# Minibinder mutations against ribosomal protein bS20

The target is bS20, a protein of the small ribosomal subunit, from Similichlamydia. The site is a largely helical surface where arginines and lysines surround a patch of valines and leucines.

Target sequence: MQREEGKKVKKQTSAEKRIVQAEKKRQCNRAAKSRIHTSVRALLSFIQKNEESLASEGLSRVFSLLDKGLKTGLLKKNRVSRVKSKLSKKTHSLKACGV

Starting binder, 88 residues: SEEEYFEFLIDIMAEDIAERIKNKSKKEIKEILRDIIEEDGIGFSEKQIEEIVETLAEILANDPKRPDKKKLKKILREVLEEEKAKAA

In silico complex, binder last:
């Protein structure tokens, strides 16, 4: 009797291990994503306040965290590129005003 | 501000969703949506995320042409803001 759905109900030796390992990876990824979200929030706040120096530093920190997430497989390349592009544009808007 | 961050996330999520849901079934769309919304950490509870995912999946699956980014942002914003209002 062959049922793909029923395989998950057995003692789940291999499948159970993969589920547990995936859950631990997800927990670690959540911490890394929280750092990225915090850094993005900070950057957007500096941009809103027209704090060019802090925004430039914030942009560098966000890029570093995004690159790290890309290396570990936490983030997709296209998503990283989108986030970088949008944040860079917002930060450059400040520099267009600065002298 | 939290509002600017929310709009930024919507913009990112809309692009991710539009790219990932091409040629996907409703069931697959729900899994993709859950991954994106849960992983982006926009402050919703598990119950709220499930409601958002269900609503979005139904809207997207019923669209014979998958929506482009602009339409998807509009849909996302409406659904997410509605869920935020419930939580308040």
């Amino acid at each position: 009797m062959q049922r793909e759905e029923g395989k998950k109900v057995k003692k789940q030796t291999s499948a159970e291990k993969r589920i547990v390992q995936a859950e631990k990876k997800r927990q670690c990824n959540r911490a890394a994503k929280s750092r990225i979200h915090t850094s993005v929030r900070a950057l957007l706040s500096f941009i809103q306040k027209n704090e060019e120096s802090l925004a430039s530093e914030g942009l560098s920190r966000v890029f570093s965290l995004l690159d790290k997430g890309l290396k570990t497989g936490l983030l997709k390349k296209n998503r990283v590129s989108r986030v970088k592009s949008k944040l860079s544009k917002k930060t450059h808007s400040l520099k267009a005003c600065g002298v | 501000s939290e509002e600017e961050y929310f709009e930024f996330l919507i913009d990112i999520m809309a692009e991710d969703i539009a790219e990932r849901i091409k040629n996907k079934s409703k069931k697959e769309i729900k899994e993709i949506l859950r991954d994106i919304i849960e992983e982006d950490g926009i402050g919703f509870s598990e119950k709220q995320i499930e409601e958002i995912v269900e609503t979005l999946a139904e809207i997207l699956a019923n669209d014979p042409k998958r929506p482009d980014k602009k339409k998807l942002k509009k849909i996302l914003r409406e659904v997410l803001e509605e869920e935020k209002a419930k939580a308040a």

All structures and changes in binding described here were predicted, not measured. Each variant was made from the best design so far and compared with it. Mutations always refer to the binder, and the residues they contact belong to the target.

## Helix 2 and the aromatic side chains of helix 1

In p.Glu19Ala + p.Glu39Tyr, the original Glu19 in helix 1 had formed a salt bridge with target Arg82, and Glu39 in helix 2 one with Lys33. The variant was predicted to bind about as well and was not kept. Ala19 hardly reached Arg82, while Tyr39 lay against Lys33, Leu74 and Leu75. The added packing may have offset the lost charge pairs.

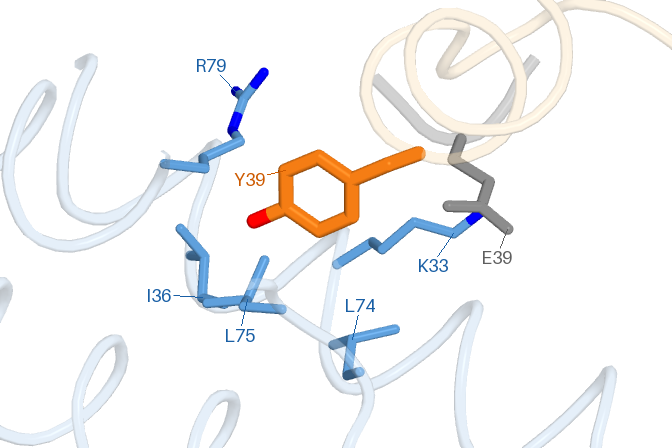
p.Glu39Tyr near target Lys33, Leu74 and Leu75, with the old side chain gray, the new one orange and target residues blue. Dashes in these pictures mark polar contacts in a single prediction; the text follows the consensus of the predictions, so the two can differ.

Next came p.Glu39Asp + p.Asp40Phe. Glu39 had paired with target Lys33, while Asp40 had paired with Arg79 and made a backbone hydrogen bond to His37. Following these mutations, the target was expected to be bound better, and both were carried forward. Asp39 bridged Lys33 and Arg79 and took over the His37 bond, while Phe40 rested against Arg79, which also gained a salt bridge from binder Asp35. Together they apparently preserved the polar contacts while adding nonpolar surface.

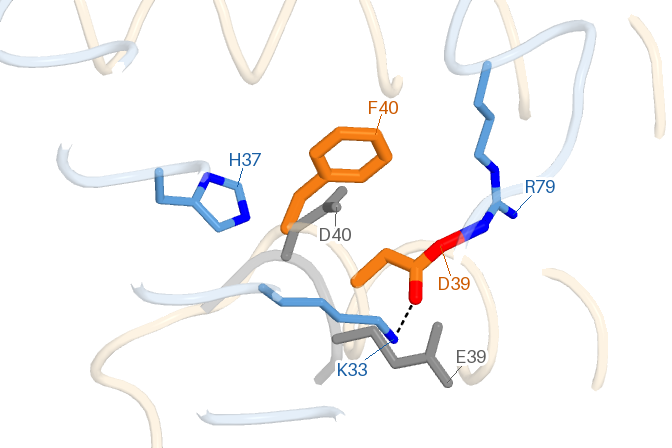
p.Glu39Asp + p.Asp40Phe with target Lys33, His37 and Arg79.

The pair p.Tyr5Asn + p.Phe8Tyr altered two rings in helix 1. Tyr5 had hydrogen-bonded to target His37 and contacted Val40, Arg41 and Leu44, while Phe8 had covered Val40, Leu44, Val83, Lys86 and Leu87. Predicted affinity fell steeply, and the pair was dropped. The binder could not be placed reliably. Shrinking one ring and adding a hydroxyl to the other plausibly disrupted the hydrophobic center of the interface.

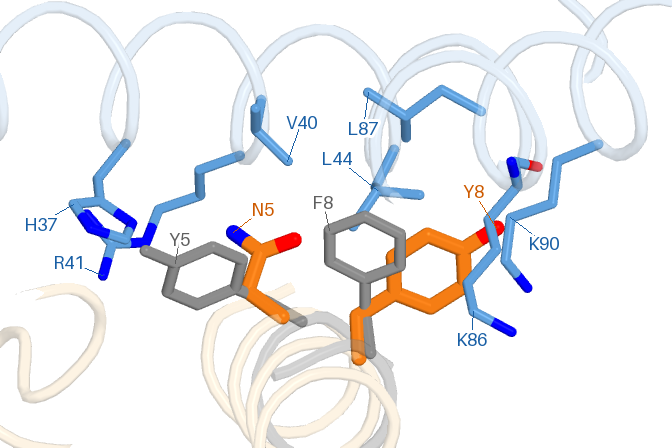
p.Tyr5Asn + p.Phe8Tyr laid onto the earlier design's pose, near target His37, Val40, Leu44 and Leu87.

The single mutation p.Gly43Asp replaced a glycine in the loop after helix 2 that had no stable contact with the target. This variant was predicted to bind better and became the best design so far. Asp43 made no stable contact either, and binder Glu46 lost a salt bridge with target Arg30, so the contacts did not explain the gain. Extra negative charge near a basic target may have helped.

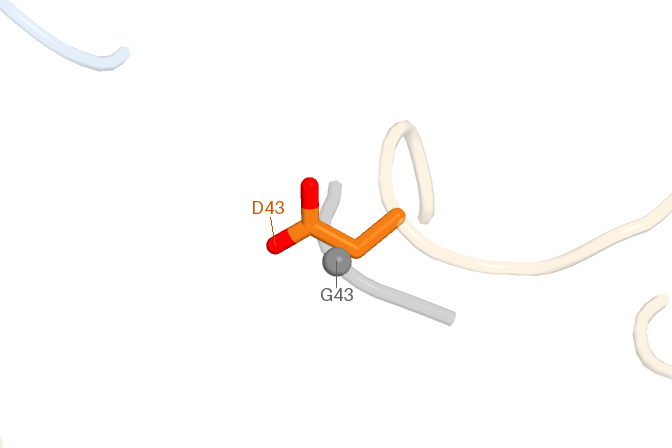
p.Gly43Asp, with no target residue close enough to be drawn.

## Helix 1 and the N-terminus

In p.Ile12Asp + p.Glu15Gln, Ile12 had been nestled against target Arg82, Val83 and Lys86, and Glu15 had formed salt bridges with Arg82 and Lys86. Modelled binding was far weaker, and neither mutation was kept. Asp12 paired with Arg79 and Arg82 but gave up the isoleucine's packing, and Gln15 touched Arg82 without any salt bridge. The new charge pairs apparently could not make up for those losses.

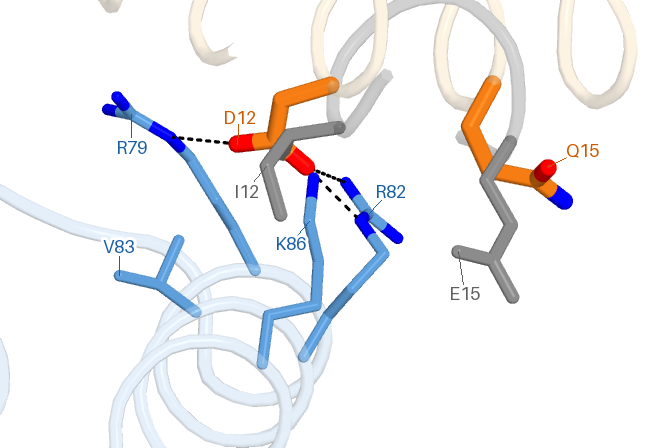
p.Ile12Asp + p.Glu15Gln with target Arg79, Arg82, Val83 and Lys86.

For p.Ser1Asp + p.Phe8Leu, the terminal Ser1 had only grazed target Arg41, Ser45 and Gln48, whereas Phe8 had sat on Val40, Leu44, Val83 and Leu87. Affinity was predicted to be lost, so the variant was set aside. Asp1 touched Ser45, and Leu8 reached only Lys86 and Leu87. Thinner coverage of the hydrophobic patch was a possible cause, but so was the terminal change.

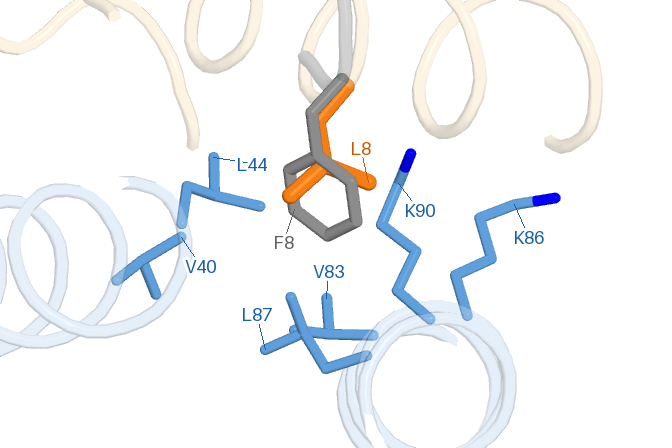
p.Phe8Leu near target Val40, Leu44, Val83, Lys86 and Leu87.

The same two positions, one at the rim and one on the hydrophobic patch, changed in p.Ser1Thr + p.Phe8Tyr. This variant was computed to bind worse and was discarded. Thr1 contacted target Ser45 and made a backbone hydrogen bond to Gln48, while Tyr8 retained Val40, Val83 and Leu87 but lost Leu44. A hydroxyl may suit this nonpolar spot poorly, although it was never tested alone.

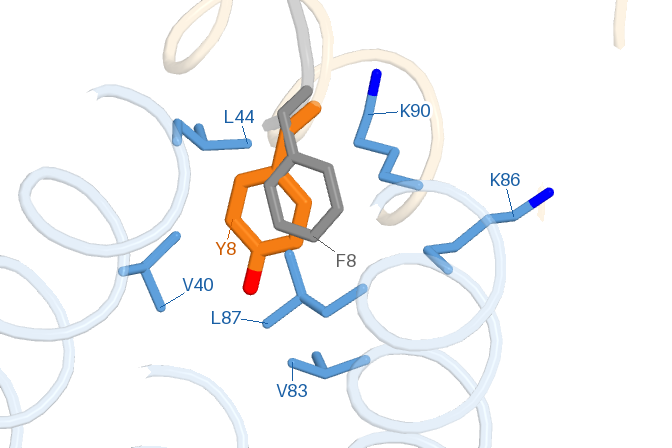
p.Phe8Tyr near target Val40, Leu44, Val83 and Leu87.

## The edges of the site and the basic cluster

In p.Glu2Asp + p.Phe44Arg, Glu2 had paired with target Arg41, and the binder's loop residue Phe44 had brushed Arg30. The target was expected to be bound less well, and the pair was dropped. Asp2 kept the salt bridge, but Arg44 found no lasting partner, and binder Ile42 lost contact with Ser34 and His37. A positive charge near this basic surface may have unsettled the loop.

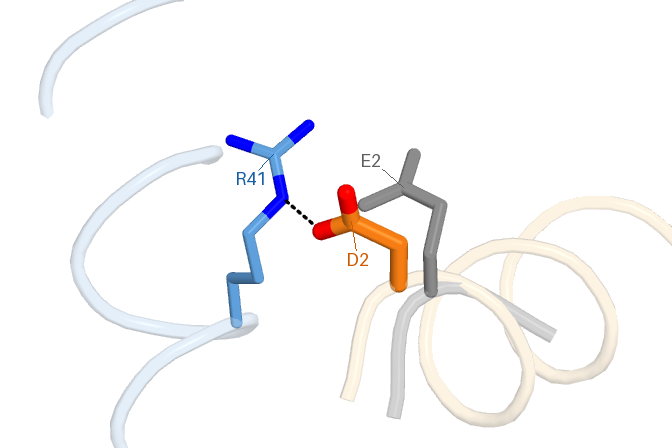
p.Glu2Asp with target Arg41.

The mutation p.Glu38Thr removed a helix 2 glutamate that had only skimmed target Lys33. Predicted affinity was neither gained nor lost, and Glu38 stayed. Thr38 was just as marginal, suggesting that this position contributed little.

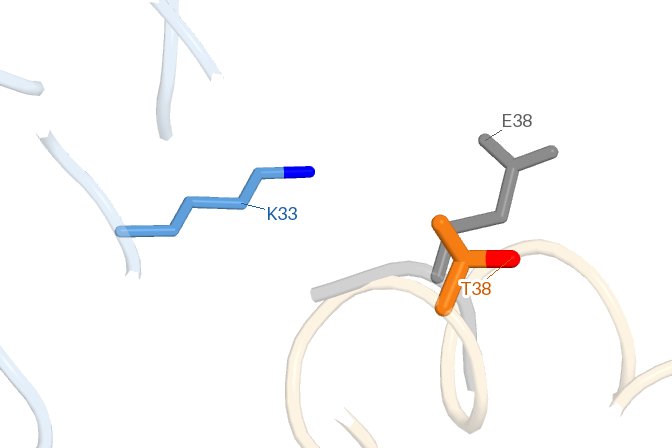
p.Glu38Thr with target Lys33.

With p.Ser1Pro + p.Ile12Glu, the changes fell on the lightly engaged terminus and on the isoleucine lying against target Arg82, Val83 and Lys86. The variant was predicted to bind worse and was not kept. Pro1 touched Gln48, and Glu12 kept all three neighbors while adding a salt bridge to Lys86. However, binder Asp11 lost its packing with Lys86, and Asp35 its bridge to Arg79. As with aspartate, a charge beside Val83 may have been unfavorable.

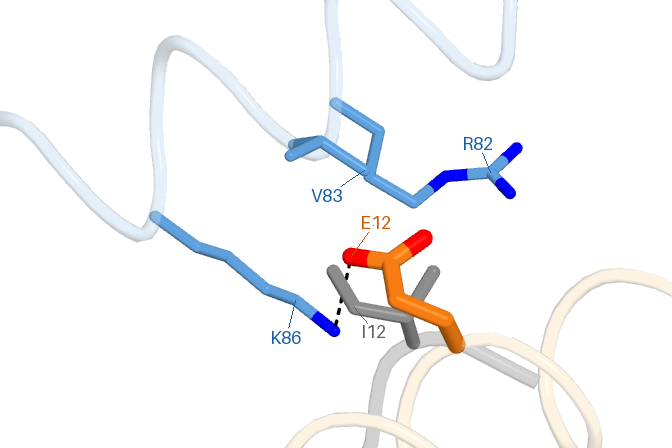
p.Ile12Glu with target Arg82, Val83 and Lys86.

Two acids changed in p.Asp16Ser + p.Asp39Glu. Asp16 had bridged target Arg79 and Arg82, and Asp39 had linked Lys33, His37 and Arg79. Modelled binding weakened, so both aspartates stayed. Ser16 offered only a hydrogen bond to Arg82. The longer Glu39 held Arg79 and touched Leu75, but lost Lys33 and His37. The thinning of this charge network probably accounted for the decline.

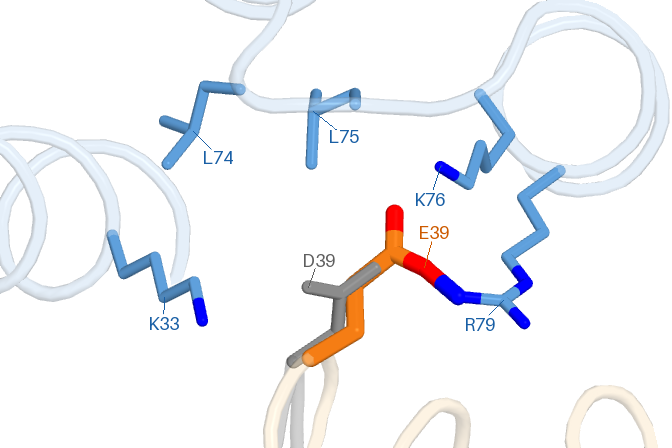
p.Asp39Glu near target Lys33, Leu75 and Arg79.

In p.Asp35Ser + p.Ile42Met, Asp35 in helix 2 had paired with target Arg79, and Ile42 in the loop had leaned on Lys33, Ser34 and His37. Affinity was computed to drop, and the variant was set aside. Ser35 hydrogen-bonded to Arg79, while Met42 kept the old contacts and added Arg30. Trading a salt bridge for neutral bonds, or introducing a more flexible side chain, may have outweighed that extra reach.

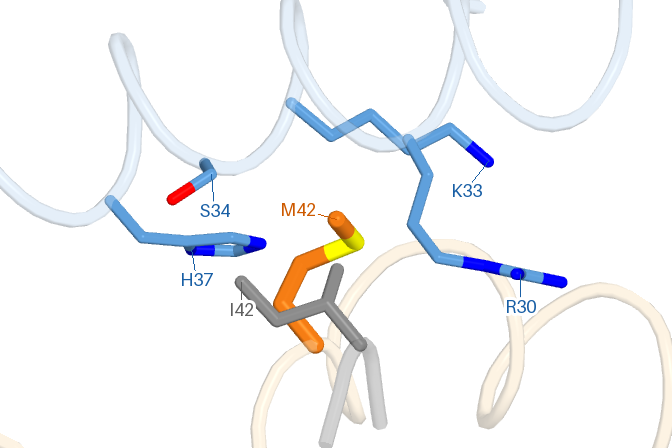
p.Ile42Met with target Arg30, Lys33, Ser34 and His37.

## Nonpolar contacts and their surroundings

The pair p.Phe8Leu + p.Ile12Leu replaced the ring on target Val40, Leu44, Val83 and Leu87, and the isoleucine on Arg82, Val83 and Lys86. The variant was predicted to bind about equally well and was not adopted. Leu12 kept the same neighbors, but Leu8 contacted only Lys86. The contacts did not explain this tolerance, which cautioned against blaming Leu8 alone for the earlier predicted loss.

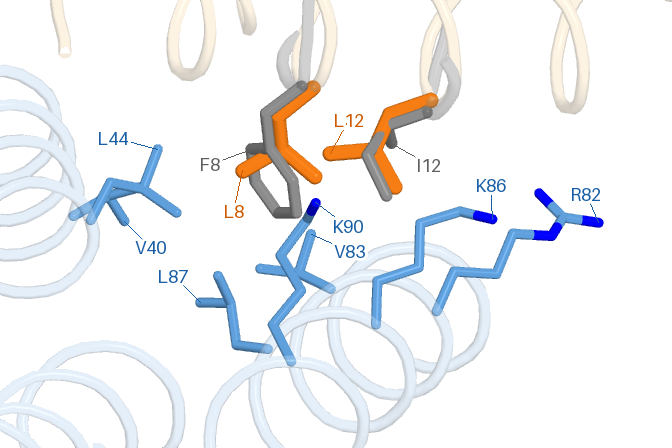
p.Phe8Leu + p.Ile12Leu near target Val40, Leu44, Arg82, Val83 and Lys86.

In p.Glu2Thr + p.Ile42Val, Glu2 had formed a salt bridge with target Arg41, and Ile42 had rested on Lys33, Ser34 and His37. The target was expected to be bound more tightly, and both mutations were carried forward. Thr2 had no stable contact, so that bridge appeared dispensable. Val42 stayed against Lys33 and His37 and made a backbone hydrogen bond to Arg30, perhaps because a smaller side chain let the loop settle.

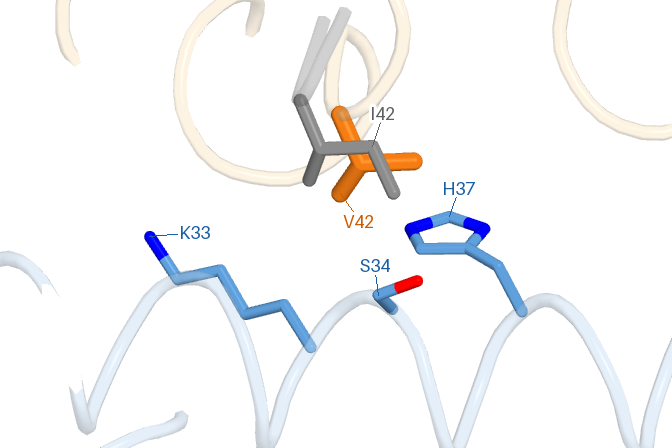
p.Ile42Val with target Lys33, Ser34 and His37.

Two helix 1 residues changed in p.Phe6Met + p.Arg20Asn. Phe6 had no lasting contact, while Arg20 had sat near the like charge of target Arg79. Predicted affinity rose, making this the best design so far. Neither new residue engaged the target. Binder Phe8 gained contact with Lys86, and Val42 lost its bond to Arg30. Relief of charge repulsion was a likely reason, though Met6 could also have contributed.

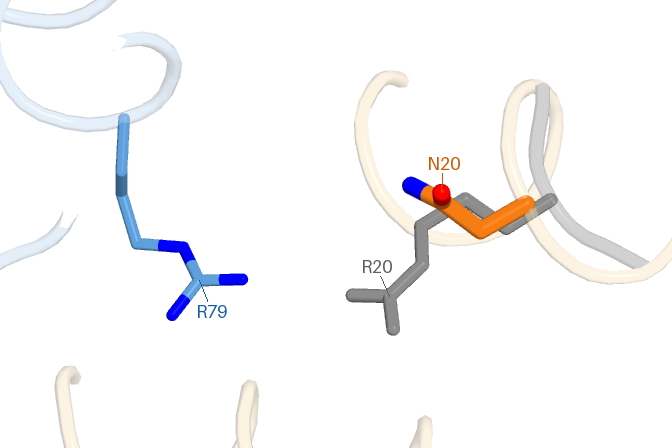
p.Arg20Asn with target Arg79.

For p.Glu7Asn + p.Ile12Val, Glu7 had made no stable contact, and Ile12 had touched target Arg82, Val83 and Lys86. The variant was computed to bind better, and both mutations were retained. Asn7 stayed clear of the target, Val12 kept only Arg82 and Lys86, and binder Phe8 lost Lys86. The contacts offered no clear explanation for the improvement.

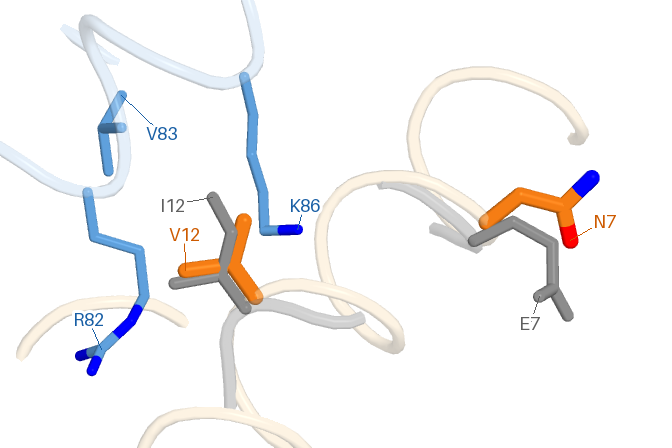
p.Glu7Asn + p.Ile12Val, with target Arg82, Val83 and Lys86.

In p.Asp16Gln + p.Phe40Val, Asp16 had bridged target Arg79 and Arg82, and the binder's Phe40 had lain against His37, Arg79 and Val83. Modelled binding was much weaker, and the pair was dropped. Gln16 touched both arginines without salt bridges, and Val40 scarcely reached His37. Losing charge pairing and aromatic packing around Arg79 together probably caused the fall.

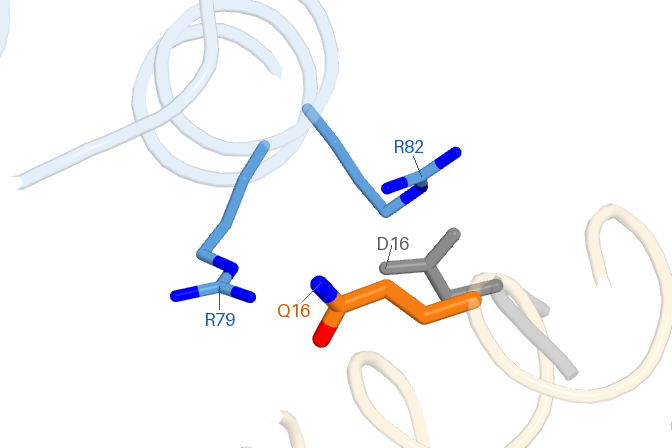
p.Asp16Gln with target Arg79 and Arg82.

## What the target wants from a binder

The best design overall was predicted to bind far better than the starting one, with a confidently modelled interface. It carried p.Glu2Thr + p.Phe6Met + p.Glu7Asn + p.Ile12Val + p.Arg20Asn + p.Glu39Asp + p.Asp40Phe + p.Ile42Val + p.Gly43Asp.

Final sequence: STEEYMNFLIDVMAEDIAENIKNKSKKEIKEILRDIIEDFGVDFSEKQIEEIVETLAEILANDPKRPDKKKLKKILREVLEEEKAKAA

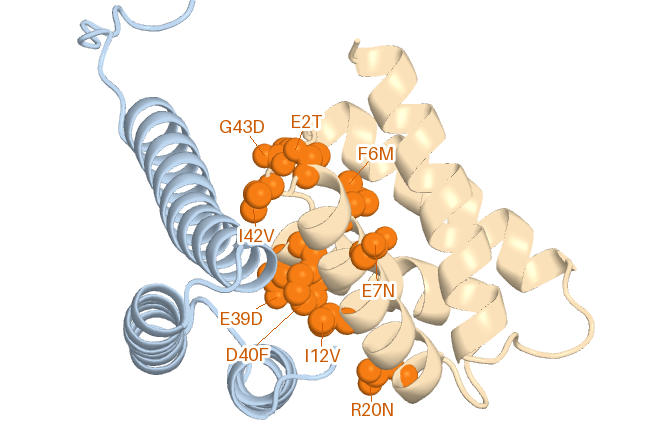
The final complex, with the target pale blue, the binder pale orange and side chains that differ from the start as orange spheres.

The predictions favored a nonpolar center ringed by acids, although most mutations came in pairs, leaving individual contributions uncertain. Binder Tyr5, Phe8 and Phe40 supplied aromatic rings over target His37, Val40, Leu44, Val83 and Leu87, with leucine tolerated at position 8 in one pairing. Binder positions 12 and 42 suited compact nonpolar side chains such as valine.

Around that center, the favored design set binder Asp11, Glu15, Asp16 and Glu19 against the target's Arg79, Arg82 and Lys86 cluster, and Asp35 and Asp39 against Arg79, with Asp39 also holding Lys33. Binder Asp43 and Glu46 ultimately paired with target Arg41 and Arg26.

The predictions argued against smaller side chains at binder positions 5 and 40, tyrosine at 8, acids at 12, neutral residues at 15, 16 and 35, and positive charges at 20 or 44.